Q: What surface of the target does this binder cover?

A: The target is a cystatin-like protein from the bichir family, Polypteridae, possibly one domain of it. The binder, a nanobody, is modelled over a helix and the neighbouring strands and loops. All structures and outcomes here are computed, with the predicted interface judged and nothing measured.

Q: Here is the target: MAYIWPKVGLLLLSGLLSVYCQNPGSPQPVPVNGTDVVNASEFAVQEFNDKYNKDDYIVLQMEILNATQQVVSGLMYYLEVAIQCTYCKKREPINSACTSCNGQKVCHFQVWEQAWLDSIELVKADCPSDWS

And here is the starting nanobody: QVQLVESGGGSVQAGGSLRLSCAASGYIFKYRPMAWFRQAPGKGDERVAVIWPGDGDTNYADSVKGRFTISQDNAKNTVYLQMNSLKPEDTALYYCASISYTNIDPSSYNWGQGTQVTVSS

Computed backbone of the complex, before any changes:
């Protein structure tokens, strides 16, 4: 014989929906494995290679170590990214052989996205000069 | 679940032109470079052209510079390859990819299935 307890749970809090908001306009932690963070980091490394990296060789993303997001005019992503050196030359034609090397370092990237303008920009790239 | 579908391949006489299209579904181009590759019989893959997001900068293999133009239409999620002044050595299976900067191994890219281009003398 099944016993069913009809519990009427009234979850009304003060008669209005309460939404817990983090402070708008301040940086907020976001998961490093979120799709938007992963995409922003790939963009940052690509733009770093194209416009900031003065070496002949590209760097690869190894790991996103930390991510925060800030509501501005759009979204600002603050990314802490481990990168690895390579022997792969920039903008090389297909069929170039290349490998990674053992050098690693941590860069800080700021990526600004204004989705309504279909705009994304790497506004800051702060990388130490030495490889570890 | 990115799918890339190429179209516009076919047969053409040397000196002719073709325009390839690569339609993407389930992905937005603004974060990754897009490229066209080709594989001729008995050869490995050749990266023919690349277009980068943001500023839309491009790069070409030396064998196609001045003849091929890559472009994209973000509203349609489509990448194009305009091929002019075609030569018999351009005969290959052409396919598009979205490039990863997290792994240099090409197996990590998203690949289309390809469209055949045949250029006869």
């Amino acid at each position: 014989m099944a016993y069913i307890w009809p519990k009427v749970g009234l979850l009304l809090l003060s008669g209005l929906l309460s939404v817990y908001c983090q402070n708008p306009g301040s940086p907020q932690p976001v998961p490093v494995n979120g799709t938007d963070v992963v995409n922003a980091s790939e963009f940052a490394v690509q733009e770093f290679n194209d416009k900031y990296n003065k070496d002949d060789y590209i760097v690869l993303q190894m790991e996103i170590l930390n991510a925060t997001q800030q509501v501005v005019s759009g979204l600002m992503y603050y990314l802490e990214v481990a990168i690895q050196c390579t022997y792969c030359k920039k903008r090389e034609p297909i069929n170039s052989a290349c490998t990674s090397c053992n050098g690693q370092k941590v860069c800080h990237f700021q990526v600004w996205e204004q989705a309504w303008l279909d705009s994304i920009e790497l506004v800051k790239a702060d990388c130490p000069s030495d490889w570890s | 679940q990115v799918q890339l579908v190429e179209s516009g391949g076919g047969s053409v006489q040397a000196g002719g032109s073709l325009r390839l299209s690569c339609a993407a579904s389930g992905y937005i181009f603004k974060y990754r470079p897009m490229a066209w590759f080709r594989q001729a019989p008995g050869k490995g893959d050749e990266r023919v052209a690349v277009i980068w997001p943001g500023d839309g900068d491009t790069n070409y293999a030396d064998s196609v510079k001045g003849r091929f133009t890559i472009s994209q239409d973000n509203a349609k999620n489509t990448v194009y390859l305009q091929m002019n002044s075609l030569k018999p050595e351009d005969t290959a299976l052409y396919y598009c990819a979205s490039i990863s900067y997290t792994n240099i191994d090409p197996s990590s890219y998203n690949w289309g299935q390809g469209t055949q281009v045949t250029v006869s003398s």

How are the swaps read?

A: Numbering is sequential along each chain, with no antibody scheme. Each round changes the binder and compares it with the parent sequence, the best design so far.

Q: If D55Q were made in CDR2, would you call the result a stronger or weaker binder?

A: Neither; predicted binding is comparable. The swap removes a negative charge, but neither version is placed reliably on the target, so there are no contacts to compare. The parent sequence stays.

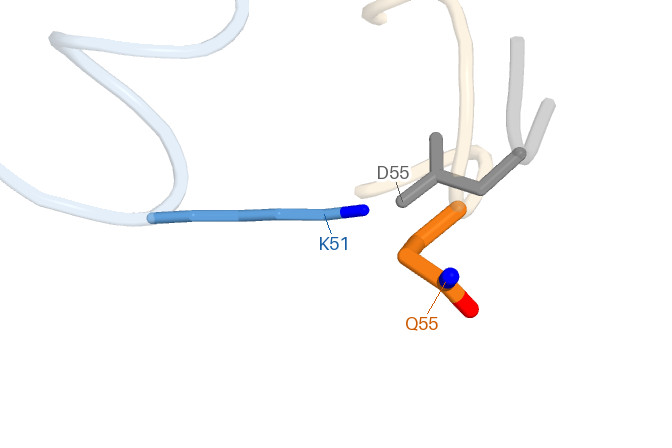
D55Q beside target Lys51, with the old side chain gray, the new one orange and target residues blue. The close-ups each come from a single predicted structure, whose polar contacts are dashed; only those that persist from model to model count as bonds in the text.

Q: Suppose Y31R in CDR1 and W52Y in CDR2 were introduced. What would happen to binding?

A: It would probably weaken. One aromatic ring gives way to a charge and another shrinks, but with both complexes uncertain, contacts cannot explain the loss. Both swaps are dropped.

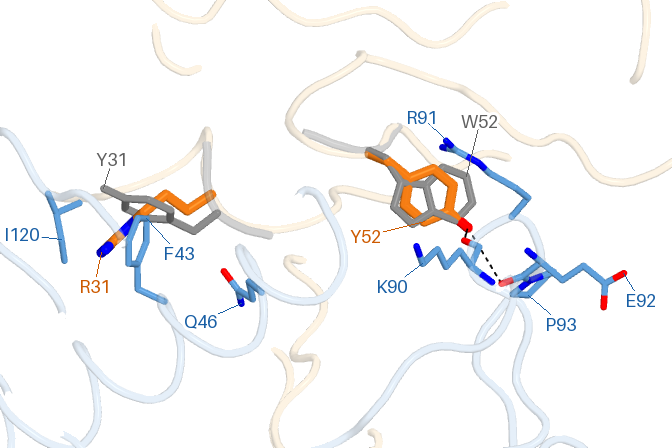
Y31R and W52Y, old binder overlaid on the new pose, with target Phe43, Gln46, Lys90 to Pro93 and Ile120.

Q: Is the Y101R variant, in CDR3, worth pursuing?

A: Not for binding, which is predicted to be unchanged. Tyr101 has no dependable placement yet, while Arg101 makes a backbone-to-backbone hydrogen bond with target Gln61, which needs no particular side chain. Tyrosine stays.

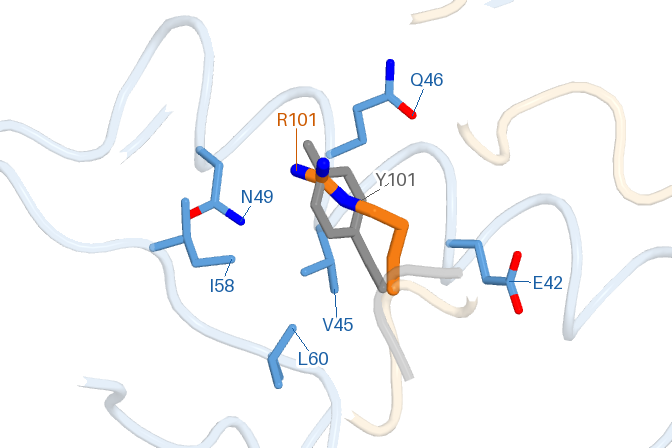
Y101R with target Glu42, Val45, Gln46, Asn49, Ile58 and Leu60.

Q: Does T58N in CDR2 compromise binding relative to the parent sequence?

A: No, it matches it in the prediction. The threonine's position is uncertain and the asparagine makes no consistent contact, so this polar exchange probably lies outside the interface. It is not kept.

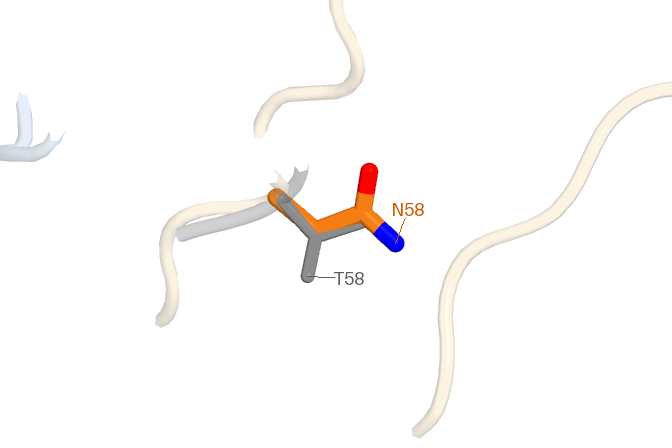
T58N, old binder overlaid on the new pose, with no target residue near enough to draw.

Q: Would N103S in CDR3 hurt how this binder sticks?

A: No, it is predicted to help. The binder now takes a credible position, with Ser103 just grazing target Leu60. So faint a contact hardly explains the gain; perhaps the smaller side chain lets CDR3 settle. N103S joins the parent sequence.

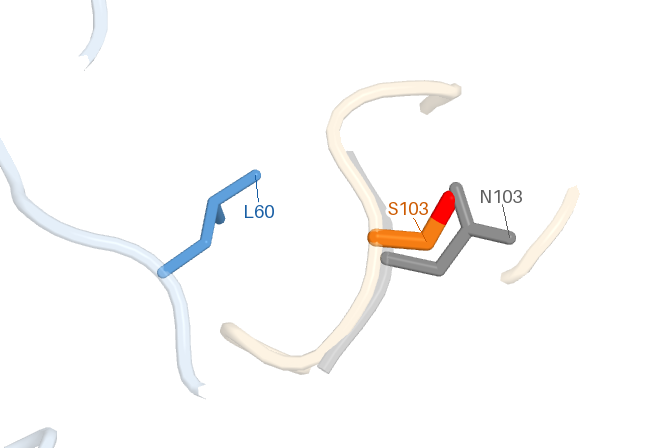
N103S beside target Leu60.

Q: Would R32T in CDR1 with Y109L in CDR3 be a step backward?

A: Yes, predicted binding worsens. Binder Arg32 forms a salt bridge with target Glu42, and binder Tyr109 rests against target Ile94. Threonine lacks the charge and leucine the broad ring, and the variant has no reliable placement. Either loss could matter, and neither swap is kept.

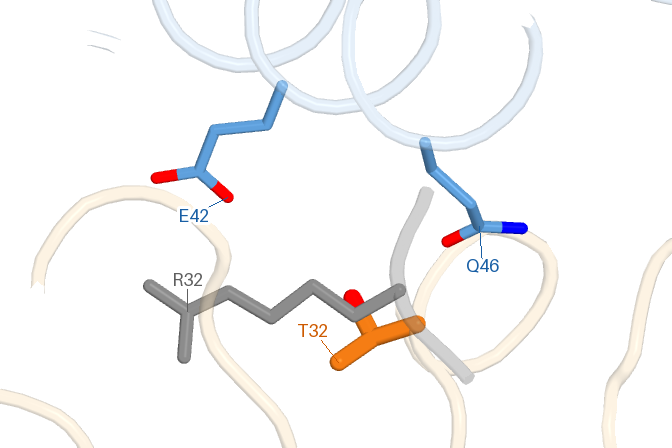
R32T with target Glu42 and Gln46.

Q: With S103D and I104F in CDR3, is the binder stronger or weaker?

A: Weaker, as modelled, and its docking becomes uncertain. In the parent sequence, Ser103 skims target Leu60, while Ile104 nestles among target Leu60, Thr86, Cys88 and Thr99. A charge beside leucine may be unwelcome, or the ring may be too bulky for that patch. Both are discarded.

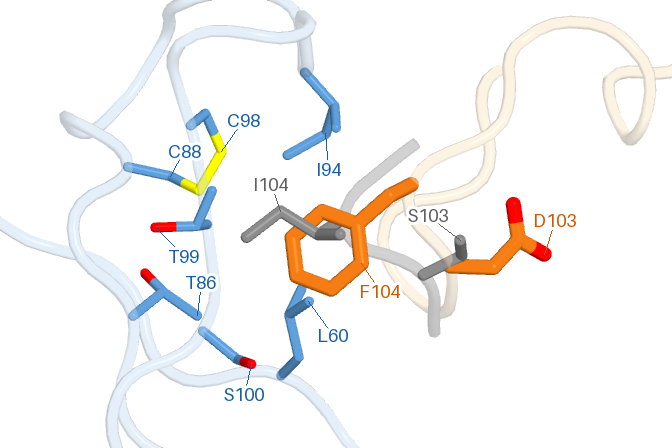
S103D and I104F with target Leu60, Thr86, Cys88, Ile94 and Cys98 to Ser100.

Q: Suppose CDR3 took I99D and T102M. What would happen?

A: Binding would probably weaken sharply. Binder Ile99 has no consistent target contact and Thr102 lies against target Gln61; afterward, no arrangement is trustworthy. Aspartate might disturb the loop's base, or methionine crowd the strand, but the pair hides which. The parent sequence stands.

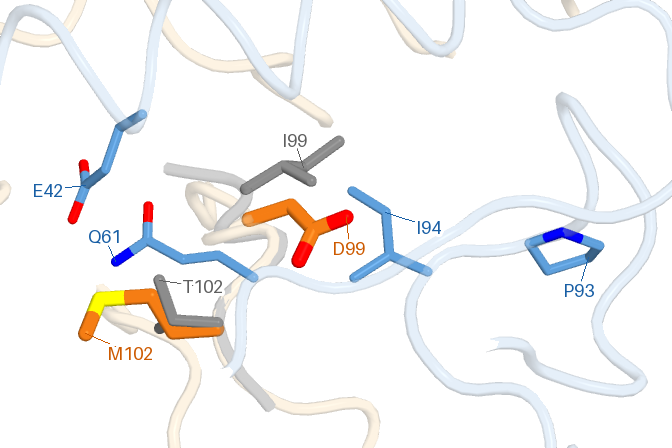
I99D and T102M with target Glu42, Gln61, Pro93 and Ile94.

Q: Is a variant with Y27H in CDR1 and Y101D in CDR3 worth pursuing?

A: No, it is predicted to bind far worse, with no settled position. Binder Tyr27 only brushes target Asn39, but Tyr101 presses against target Gln46 and Ile58 and pairs its backbone with Gln61. Replacing that ring with a short acid is the likelier culprit, though unproven. Neither swap survives.

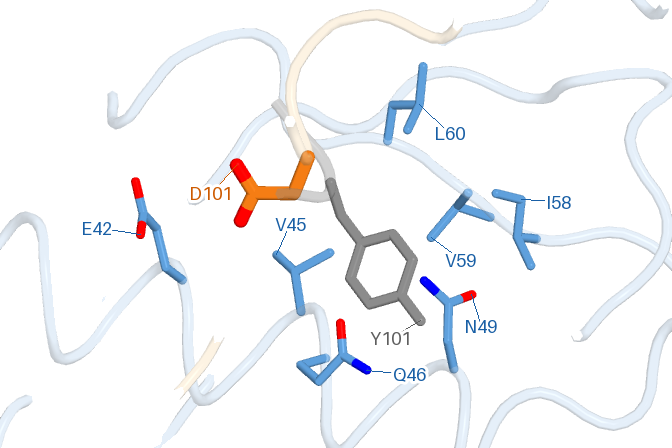
Y101D with target Glu42, Val45, Gln46, Asn49 and Ile58 to Leu60.

Q: Do D55F in CDR2 and S103Y in CDR3 compromise binding?

A: Yes, severely, in the prediction. Binder Asp55 lightly touches target Lys51, as Ser103 does target Leu60. With rings at both sites the complex is no longer well defined, perhaps through crowding or the loss of an acid near lysine. Both are set aside.

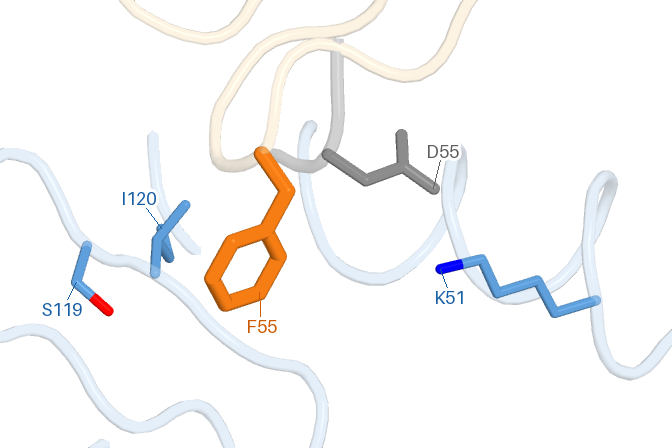
D55F with target Lys51, Ser119 and Ile120.

Q: Would Y27R and P33A, both in CDR1, hurt binding?

A: No, they are expected to help. Tyr27's glancing contact with target Asn39 gives way to a salt bridge from Arg27 to target Asp118. Pro33 sits against target Gln46, which Ala33 only grazes. The new charge pair is a plausible reason, though removing proline may also relax the loop. Both enter the parent sequence.

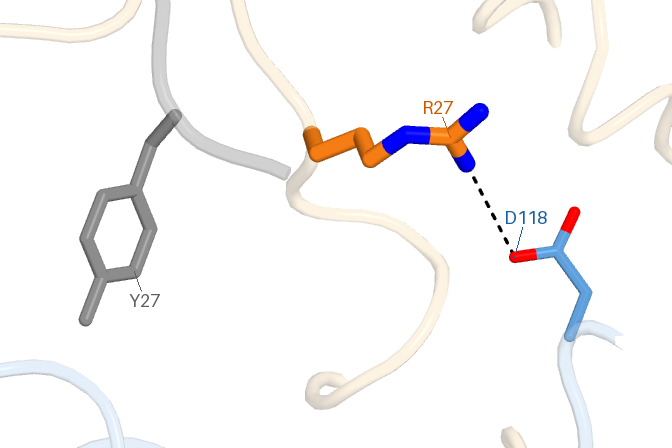
Y27R, old binder overlaid on the new pose, with target Asp118.

Q: Would K30E in CDR1 with T102D in CDR3 be a step backward?

A: Yes, a large one for predicted binding, and the docking loses definition. Binder Lys30 lies against target Glu113, Asp118 and Ile120, forming a salt bridge with Glu113, so glutamate would probably be repelled. Thr102 merely skims target Leu60 and Gln61, but its swap may contribute too. Neither is kept.

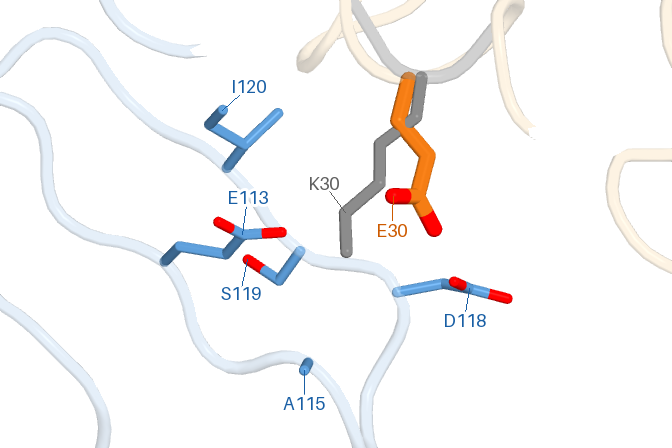
K30E, variant overlaid on the earlier pose, with target Glu113, Ala115 and Asp118 to Ile120.

Q: If R32Y in CDR1 and Y101H in CDR3 were made, would binding be stronger or weaker?

A: Much weaker, by prediction, with no convincing placement. Tyrosine cannot reproduce Arg32's salt bridge to target Glu42, and histidine offers less surface than Tyr101 lays against target Gln46, Asn49 and Ile58. The blame cannot be divided, and both swaps go.

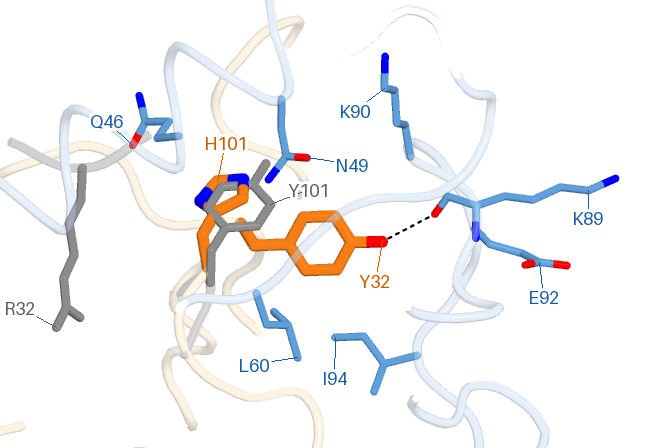
R32Y and Y101H with target Gln46, Asn49, Leu60, Lys89, Lys90, Glu92 and Ile94.

Q: Suppose Y31V were introduced alone in CDR1. What would happen to binding?

A: Probably little change. Binder Tyr31 contacts target Asn39 and Ile120 and hydrogen-bonds to Glu113, whereas valine makes no lasting contact. The binder docks differently, however, so the tie does not show that the ring is dispensable in the original arrangement. Tyr31 stays.

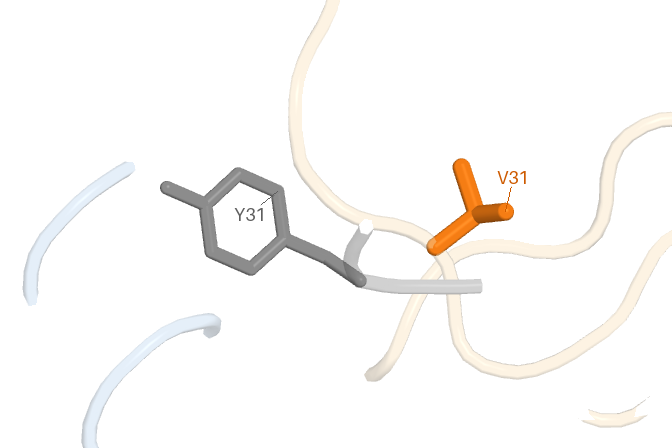
Y31V, old binder overlaid on the new pose, with no target residue near enough to draw.

Q: Is A33F in CDR1 with D55T in CDR2 worth pursuing?

A: No, predicted binding is worse. Ala33 brushes target Gln46, while Phe33 meets target Ile94 as the binder shifts. Thr55 loses the salt bridge Asp55 now makes with target Lys51. Contacts appear with target Val45, Pro93 and Cys98, but binder Lys30 and Tyr31 lose their bonds to target Glu113, and Tyr31 leaves target Asn39. The new packing apparently cannot repay those losses, so the parent sequence holds.

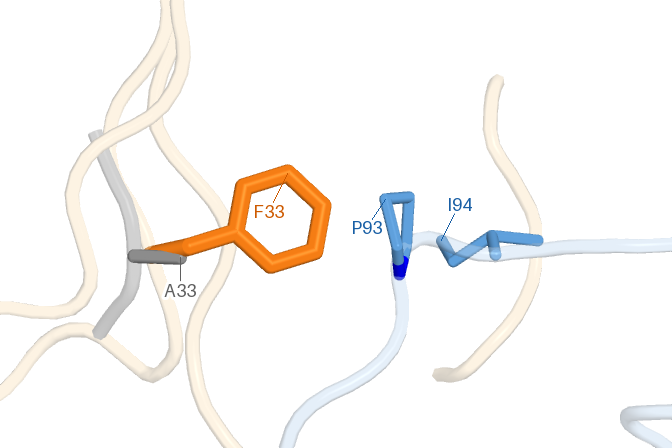
A33F, old binder overlaid on the new pose, with target Pro93 and Ile94.

Q: Do K30R in CDR1 and S103N in CDR3 compromise binding?

A: Yes, in the model they do. Arg30 keeps the salt bridge to target Glu113 but lacks lysine's packing with Asp118 and Ile120. Asn103 grazes target Leu60 as serine does, while binder Thr102 and Ile104 gain contacts with target Glu42 and Ser100, respectively. Undoing the helpful N103S may be the cost, though that is not isolated. The pair is dropped.

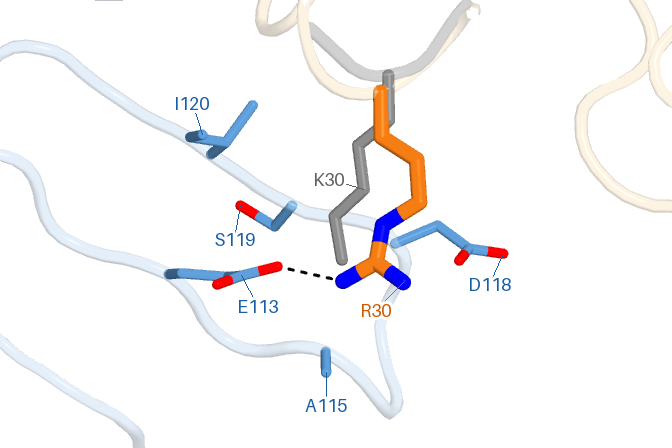
K30R with target Glu113, Ala115 and Asp118 to Ile120.

Q: Would Y31R on its own hurt how the binder sticks?

A: Yes, it is predicted to hurt. Arginine only skims target Asn39, Gln46 and Ile120, losing tyrosine's packing and its hydrogen bond to Glu113. Binder Lys30 also loses its salt bridge, and Pro53 its contact with target Gln46, although binder Asp57 escapes the like charge of target Asp50. Tyrosine seems to support its neighbours in this arrangement, and it stays.

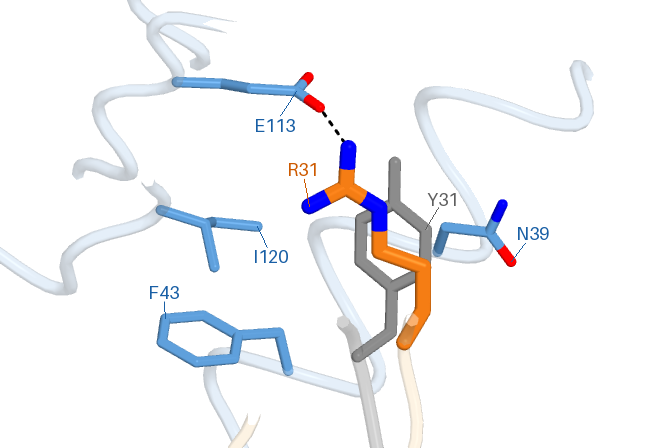
Y31R with target Asn39, Phe43, Glu113 and Ile120.

Q: Would K30R in CDR1 with W52E in CDR2 be a step backward?

A: No, a large step forward in predicted binding. Lys30's salt bridge to target Glu113 is replaced by one from Arg30 to target Asp118, which it also lies against. Trp52 covers target Gln46 and Asp50; Glu52 touches Asp50 despite their like charges. These contacts do not explain so large a gain, and neither swap is tested alone. Both are carried forward.

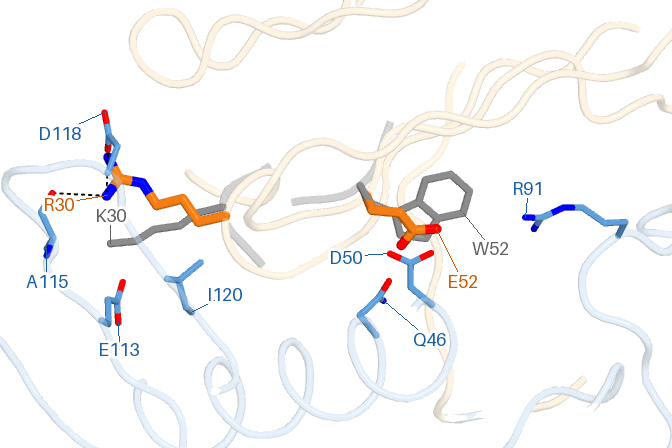
K30R and W52E with target Gln46, Asp50, Arg91, Glu113, Ala115, Asp118 and Ile120.

Q: Which design is best overall?

A: The one carrying Y27R, K30R, P33A, W52E and N103S. Its predicted binding is far better than the start's, and its interface is modelled with confidence: QVQLVESGGGSVQAGGSLRLSCAASGRIFRYRAMAWFRQAPGKGDERVAVIEPGDGDTNYADSVKGRFTISQDNAKNTVYLQMNSLKPEDTALYYCASISYTSIDPSSYNWGQGTQVTVSS

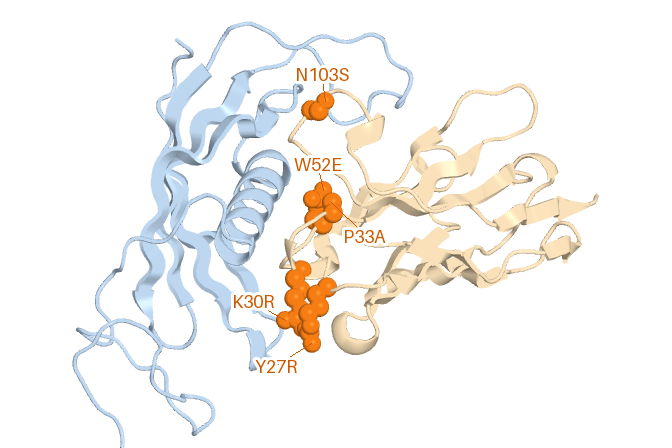
The whole final complex, target pale blue and binder pale orange, with side chains that differ from the start as orange spheres.

Q: What does this target want from a binder?

A: The predictions favor positive side chains in CDR1: Arg27 and Arg30 for target Asp118, and Arg32 for target Glu42. Between them, Tyr31 supplies a ring for target Asn39, Phe43 and Ile120 and a hydrogen bond to Glu113. In CDR2, acidic Asp55 and Asp57 pair with target Lys51. Glu52 belongs to the best design, but its closeness to target Asp50 makes it a doubtful rule.

In CDR3, they favor aromatic Tyr101 against target Gln46, Asn49 and Ile58, with its backbone bonded to Gln61, then a small serine at 103 and aliphatic Ile104 by target Leu60. The backbones of binder Ala33 and Ile99 hydrogen-bond to target Gln46, while binder Pro106 and framework Phe37, Asp45 and Trp111 surround target Ile94.

The models discourage arginine at binder position 31. Less certainly, because the swaps come in pairs, they argue against an acid at 30, losing Arg32, and acids or extra bulk along the contacting stretch of CDR3.